# Reshaping a nanobody against a Streptomyces peptidase inhibitor

The surface that the nanobody covered centred on a loop running from D111 to G116 of its target, a Streptomyces protein of the peptidase inhibitor I36 family. The target's Y109 and R118 flanked this loop, and its P72 lay nearby. All structures and changes in binding described here came from computation, not from measurement.

Target sequence: MSKARLAGTVAAVAAAVALGCGTGTEAQAAAPTSPSAVSPQVTSCPAASGYACFWVNSYRGGTMGKVSGDNPDFRYVHNTSGCTEYPGSWNDCISSVENQGTQCTVFFYSDAQYLGTRHSLSIGDRVNDFSLPSSQGGYNDPNFNDAISSNSWC

Starting nanobody: QVKLQESGGGLVQPGGSLRLSCASSVPLSSILGMGWYRQAPGKQRELVAGITLGGDIAYADSVKGRFTISRDDAKNTVFLQMNSLTTEDTAVYYCNANYKYGGDHTSYWGQGTQVTVSS

A model of the two together, with the target as the first chain:
């Protein structure tokens, strides 16, 4: 099992070109890459959205994904940026998490079918680094990095 | 405390069959995910087959078509029917269960049952 994953490097920034359209207005310059205009939805989990959010890298780095229900197998949770071990999915790809659900605790599992090691995350909470002690907001579990394969809600 | 008891392991010829059982001390309706792992000497423990309370089933690629996981709620037991066994299936087989609700440390493991496939 090769889950050695380097600290994430942001692979690509989506570029946006904005063109001004309309008589009597200032022409819009062809926009260079603008992180605020076309950035992926990777930096912020919408507050109280009903989602559990997760990121490729620790400290909410890299591409963000989200789920609103139970998922027994993250190989079927699509990831637009890909991961080295299962491209096109979120399986074994996640290094930080946040619960913006509105109902209850979310559980994350190291294996599909809700199997393996389980960790919980209360509403409004975030874990930036799974290896940190729980007193510092982690799970004290460095092996959980790039291991999440399923989730359930309480 | 959930307790899991495996049984049904043993020695079998290649091409043979075994049926493993994992009896749970609690109703299966309280267990969200339950399944089988195996560990060969010197190898990491690997997921073999899993079944959820909702009936979702998954298998490791190496056992698809040969192994069947099933559950019997009246007996509080999950089964692994293993057919067409090969020497590569030799391992200690462990039952794992995660409780439907609870904290981080609610993953439960059996003590294991040895399966040996020898030619």
């Amino acid at each position: 099992m090769s889950k050695a994953r380097l600290a994430g490097t942001v692979a690509a920034v989506a570029a946006a070109v904005a063109l001004g359209c309309g008589t009597g207005t200032e022409a819009q310059a062809a926009a260079p890459t603008s992180p605020s205009a076309v950035s992926p939805q990777v930096t912020s989990c919408p507050a109280a959205s009903g989602y559990a959010c997760f990121w490729v890298n620790s400290y909410r780095g890299g591409t963000m994904g989200k789920v609103s229900g139970d998922n027994p197998d993250f190989r079927y949770v699509h990831n637009t940026s890909g991961c080295t071990e299962y491209p096109g999915s979120w399986n074994d790809c996640i290094s930080s998490v946040e619960n913006q659900g509105t109902q209850c605790t979310v559980f994350f599992y190291s294996d599909a079918q809700y199997l393996g090691t389980r960790h919980s995350l209360s509403i409004g909470d975030r874990v930036n680094d799974f290896s940190l002690p729980s007193s510092q907001g982690g799970y004290n579990d460095p092996n959980f990095n790039d291991a999440i394969s399923s989730n359930s809600w309480c | 405390q959930v307790k899991l008891q495996e049984s049904g392991g043993g020695l079998v010829q290649p091409g043979g069959s075994l049926r493993l059982s994992c009896a749970s001390s609690v109703p299966l309706s309280s267990i969200l995910g339950m399944g089988w792992y195996r560990q060969a000497p010197g190898k990491q423990r690997e997921l073999v087959a899993g079944i959820t309370l909702g009936g979702d089933i998954a298998y490791a690629d190496s056992v698809k078509g040969r192994f069947t996981i099933s559950r019997d709620d009246a007996k509080n037991t999950v089964f692994l029917q293993m057919n067409s066994l090969t020497t590569e299936d030799t391992a200690v087989y462990y039952c794992n269960a995660n409780y439907k609700y609870g904290g981080d440390h609610t993953s439960y493991w059996g003590q294991g049952t040895q399966v040996t496939v020898s030619s």

Residues are numbered sequentially along each chain, without an antibody numbering scheme. At the outset, the nanobody's framework residue Y37 hydrogen-bonded to target D111 and rested on target L115, while CDR3 hydrogen-bonded to the loop's backbone. Each mutant carried several nanobody replacements and was compared with the parent sequence, meaning the best design up to that point.

## The binding loops around target Q113 and Y114

The first mutant combined G33S, T52V and N98W. G33 had grazed target Q113, Y114 and L115, and T52 had packed against Q113 and Y114. N98 had leaned on target Y109 and hydrogen-bonded to the backbone of Y114 and G116. Predicted affinity decreased sharply, and no reliable binding pose emerged. Tryptophan cannot reproduce the hydrogen bonds of asparagine's small amide, and serine may have crowded the loop, but the effects could not be separated.

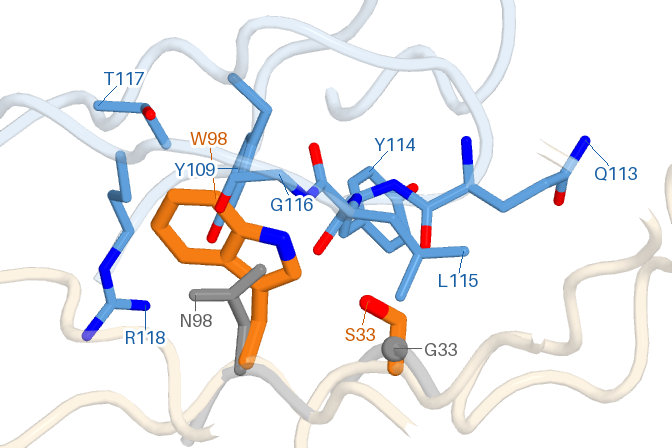
N98W and G33S are overlaid on the parent's pose near target Y109 and Q113 to R118, with old side chains gray, new ones orange and target residues blue. Dashes in these pictures mark polar contacts in a single prediction; the text goes by what most predictions agree on, which may be fewer bonds.

G33L changed the same glycine, this time alongside G102S, at a CDR3 position with no lasting target contact. The mutant was predicted to bind far worse and could not be placed with confidence. Leucine may not have fitted where glycine lay against the loop, although G102S could also have restricted the shape of CDR3.

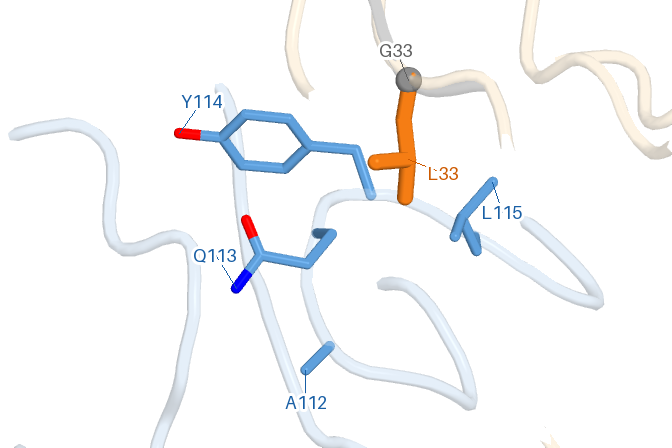
G33L is overlaid on the parent's pose beside target A112 to L115.

T52V, at the threonine touching target Q113 and Y114, was next paired with G103F, at a glycine without a steady partner. The pair was expected to reduce affinity. V52 kept both contacts and F103 only brushed target R118, while the nanobody's D56 lost its packing on target P72. The added nonpolar surface apparently gained too little to offset that loss, and the starting sequence remained the parent.

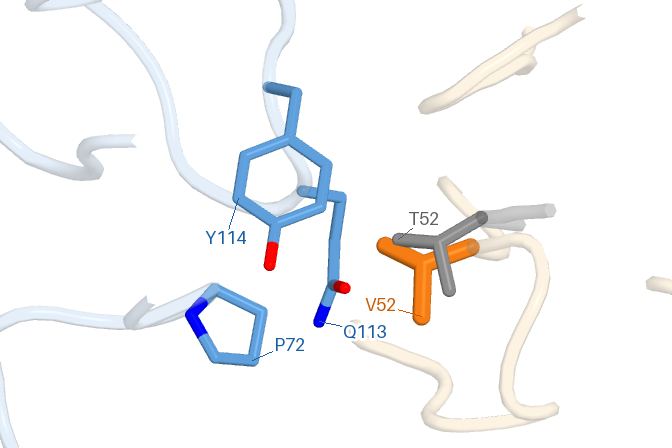
T52V is shown with target P72, Q113 and Y114.

In CDR1, L32I replaced a leucine that packed against target Y114, and M34L a methionine that skimmed target L115. Predicted affinity increased, and this mutant became the parent sequence. I32 reached target Y109 as well as Y114, while L34 stayed marginal. Backbone hydrogen bonds also appeared from nanobody D56 to target Q113, and from nanobody Y101 and G103 to target R118. A better fit against the two tyrosines may have settled the neighbouring loops, though either replacement could have contributed.

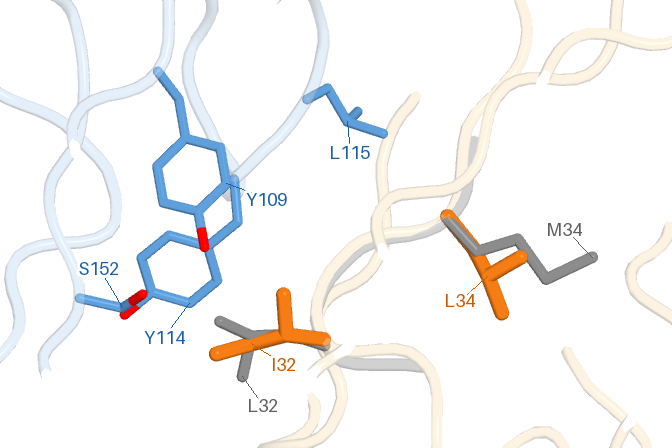
L32I and M34L are shown with target Y109, Y114, L115 and S152.

## The surface facing target L115 and G116

G35Y, G50H and S107N came together. G35 had lightly touched target L115, G50 had grazed Q113 and L115, and S107 had hydrogen-bonded to the target backbone at G116. A large decrease in affinity was predicted, with no dependable pose. The two glycines probably left a hollow for target L115, which a pair of rings would have filled.

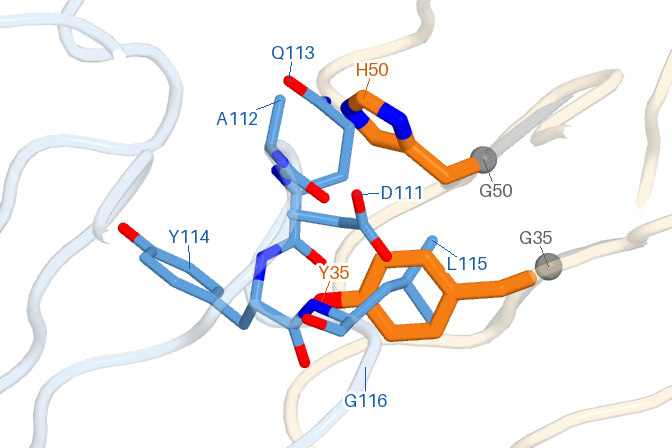
G50H and G35Y are overlaid on the parent's pose against target D111 to G116.

Another mutant changed the same G50 through G50L and added D56Y and Y99R. D56 had contacted target P72 and Q113, and Y99 had bonded through its backbone to target R118 in the starting design. This combination was predicted to bind much worse, and its placement was uncertain. Crowding at position 50 was again plausible, as was repulsion between the new arginine and target R118.

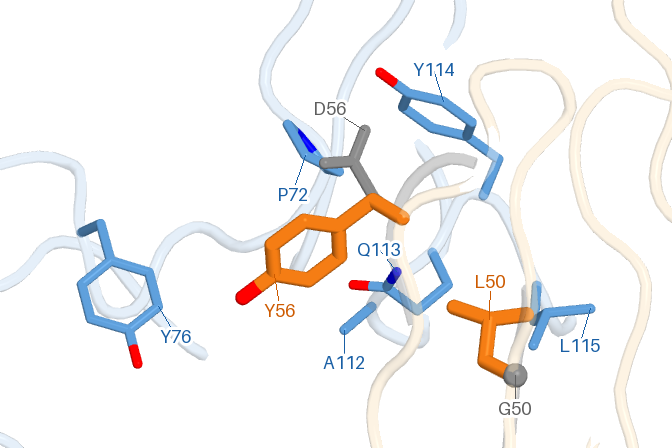
D56Y and G50L are overlaid on the parent's pose near target P72, Y76 and A112 to L115.

The replacements L34V, I57T, T106S and S107G each shortened a side chain. L34 and I57 had made faint contact with target L115 and Q113, respectively. T106 had lacked a stable partner, and S107 had bonded to target G116. Together they were expected to enhance affinity, so all four passed into the parent sequence. V34 and T57 remained peripheral, S106 brushed target G116 and T117, and G107 kept only a light touch on G116. The contacts did not explain the gain, but the serine's hydrogen bond was evidently dispensable here.

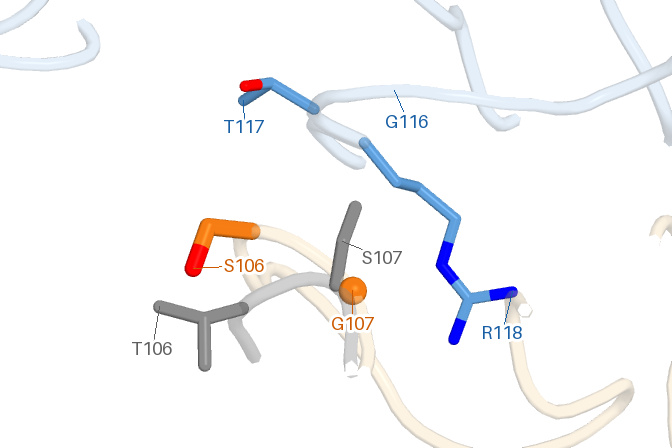
T106S and S107G are shown beside target G116, T117 and R118.

## The patch around target Y109 and R118

I32R put a positive charge in place of the isoleucine that packed on target Y109 and Y114, while G107S returned serine to the position skimming target G116. Predicted affinity decreased steeply. R32 touched target Y114 and S152 but left Y109, and its charge lay close to target R118. S107 regained its bond to G116 and S106 bonded to R118, yet nanobody H105 lost its hydrogen bonds to that arginine. Repulsion between the two arginines was the likeliest cause, since earlier parents had tolerated S107.

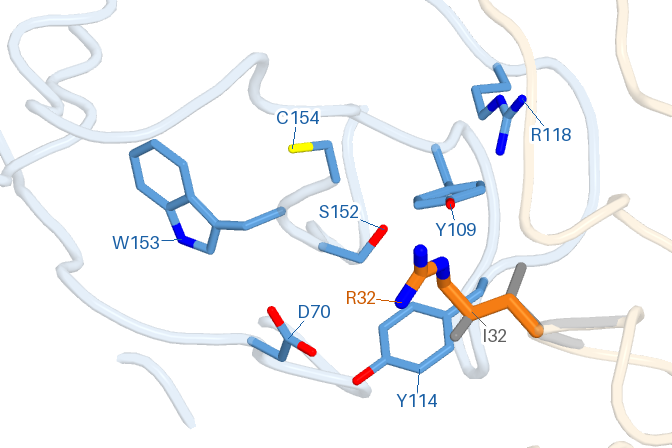
I32R is shown among target D70, Y109, Y114, R118 and S152 to C154.

The same I32 and G107 were changed in a mutant carrying I32Y, G107L and A58L, the last at an alanine resting on target Q113. It was predicted to bind better and became the parent sequence. Y32 packed on target Y114 and D70 and hydrogen-bonded to D70, a pairing suited to a ring with a hydroxyl tip. L58 stayed against target Q113, and L107 spread across target Y109, G116, T117 and R118.

The pose also shifted. The nanobody's G50 backbone bonded to target Q113, and its L47 left target L115. Its N98 traded packing on target Y109 and a bond to G116 for a bond to Y109 and packing on Y114. Broader packing and the bond to D70 probably outweighed the losses, though no single replacement could be credited.

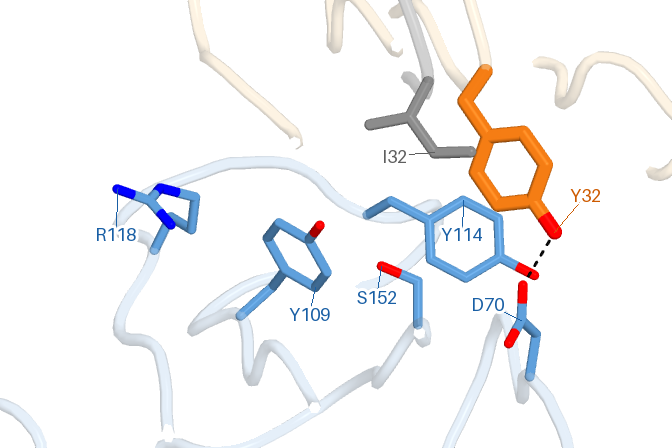
I32Y is shown with target D70, Y109, Y114, R118 and S152.

N98V and L107D altered two residues touching target Y109: the asparagine that also bonded to the Y114 backbone, and the leucine that also covered G116 to R118. They were expected to reduce affinity greatly, and no trustworthy pose was found. Valine has no side-chain hydrogen-bonding groups, and aspartate is costly to bury, even near an arginine, so both may have done harm.

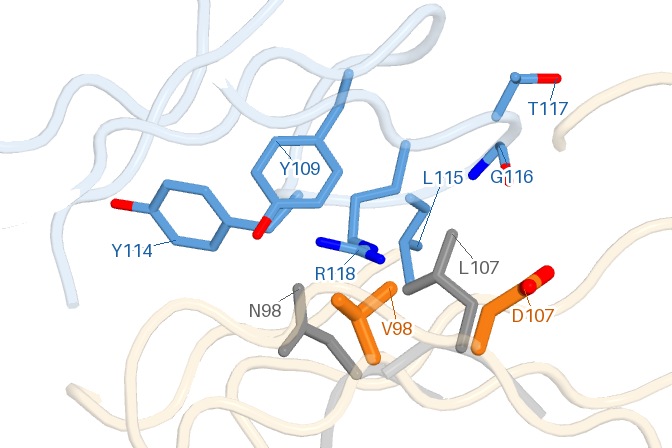
L107D and N98V are overlaid on the parent's pose by target Y109 and Y114 to R118.

L58A trimmed the leucine on target Q113, and N98S shortened the asparagine bridging target Y109 and Y114. Predicted affinity fell a long way, and the pose was unresolved. Because earlier parents had carried A58, suspicion fell mainly on serine's shorter reach, although L58 may have mattered more in the shifted pose.

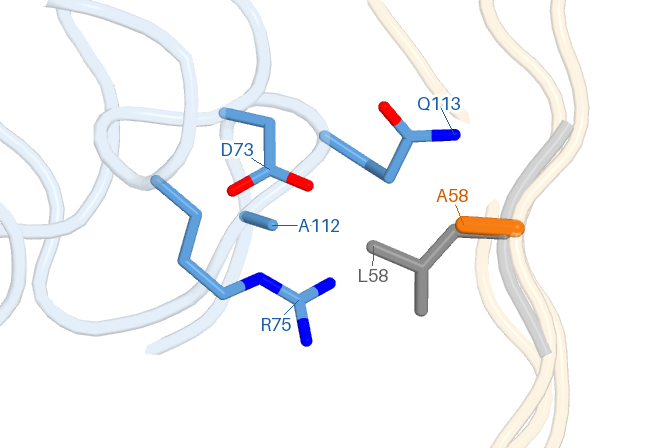
L58A is overlaid on the parent's pose near target D73, R75, A112 and Q113.

G33L returned with D104Y and L107K. G33 still grazed the target loop, D104 formed a salt bridge with target R118, and L107 packed against that arginine and its neighbours. The mutant was predicted to bind far worse, without a credible pose. Removing a negative charge and adding a positive one beside R118 probably hurt, on top of any crowding at position 33.

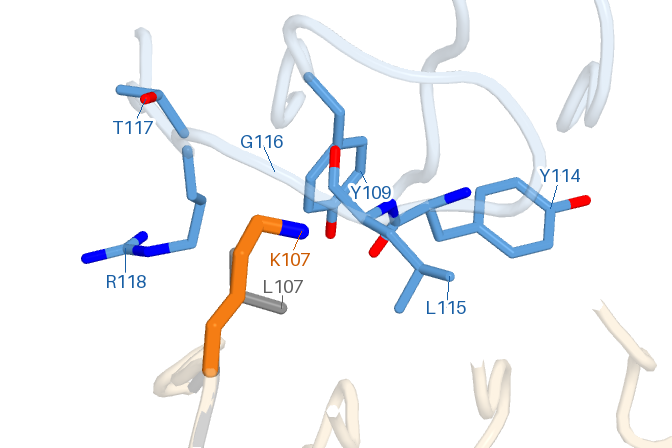
L107K is overlaid on the parent's pose beside target Y109 and Y114 to R118.

H105L and L107W replaced that same leucine and a well-connected histidine. H105 had packed on target F107 and S152 and hydrogen-bonded to target Y109, S152, R118 and W153. The predicted decrease in affinity was large, and no convincing complex formed in the model. Leucine could not have supplied the histidine ring's hydrogen bonds, and tryptophan may have been too bulky for its site.

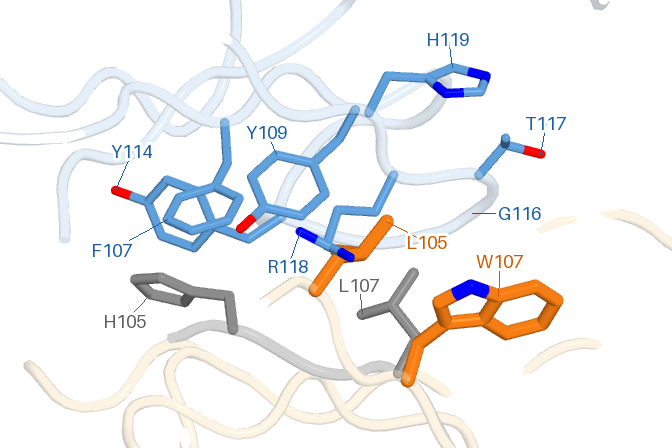
H105L and L107W are overlaid on the parent's pose near target F107, Y109, Y114 and G116 to H119.

## Small residues beside target L115

G33N and G35P replaced two glycines that skimmed target L115, while N98S again changed the link to target Y109 and Y114. This set was expected to reduce affinity severely and gave no reliable pose. Asparagine may have crowded the loop, and proline may have distorted its own strand, but N98S was an equally reasonable suspect.

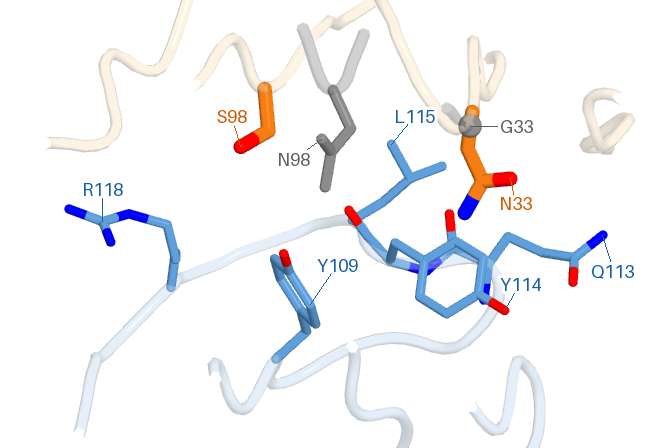
N98S and G33N are overlaid on the parent's pose near target Y109, Q113 to L115 and R118.

G35V and A97W enlarged two residues that each made only slight contact with target L115. Much worse binding was predicted, with no clear placement on the target. Their sparse contacts probably reflected small residues in a tight space rather than room to grow.

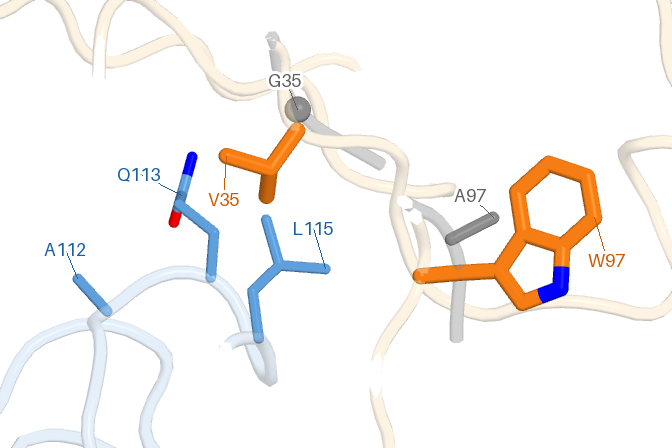
G35V and A97W are overlaid on the parent's pose by target A112, Q113 and L115.

G35N changed the same glycine beside target L115, and L107A cut back the leucine covering target Y109 and G116 to R118. Predicted affinity decreased strongly, and the pose was again uncertain. Alanine would have given up packing, but earlier parents had managed with small residues at 107, so crowding at 35 may have been the larger problem.

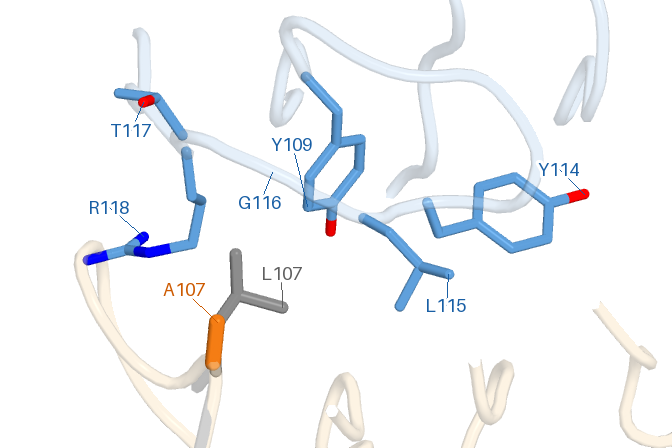
L107A is overlaid on the parent's pose beside target Y109 and Y114 to R118.

## The interface as a whole

The best design was the mutant that introduced I32Y, A58L and G107L. It differed from the start by L32Y, M34V, I57T, A58L, T106S and S107L, and was predicted to bind far better, with a confidently modelled interface.

Final nanobody: QVKLQESGGGLVQPGGSLRLSCASSVPLSSIYGVGWYRQAPGKQRELVAGITLGGDTLYADSVKGRFTISRDDAKNTVFLQMNSLTTEDTAVYYCNANYKYGGDHSLYWGQGTQVTVSS

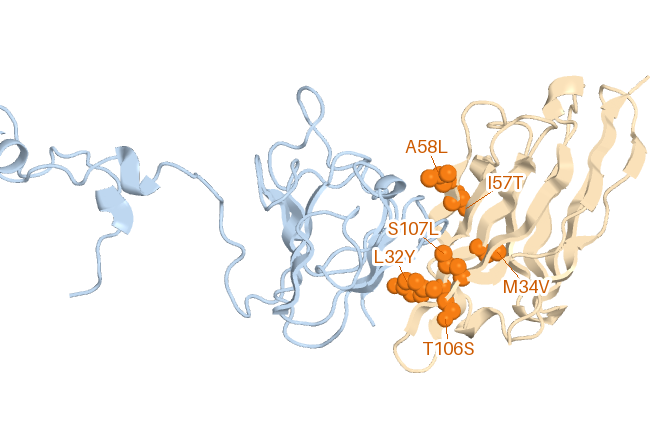
The final complex is shown with the target pale blue, the nanobody pale orange and the side chains that differ from the start as orange spheres.

The predictions favored a nanobody that cradled the target loop with hydrogen bonds and packed against its flanks. The nanobody's Y37 held target D111 and L115, its N96 and N98 offered amides to the loop backbone, and its T52 and L58 lay against target Q113. Position 32 suited an uncharged side chain on target Y114, with tyrosine also reaching D70. Around target R118 and Y109, the favored set was an acid at 104, a hydrogen-bonding histidine at 105 and a medium-sized nonpolar residue at 107.

The predictions argued against positive charge near target R118, against giving up N98 or H105, and against enlarging the nanobody's G33, G35, G50 or A97. Each of these lessons was inferred from combined replacements, but together they pointed to leaving room for target L115 and adding contact around the loop's edges.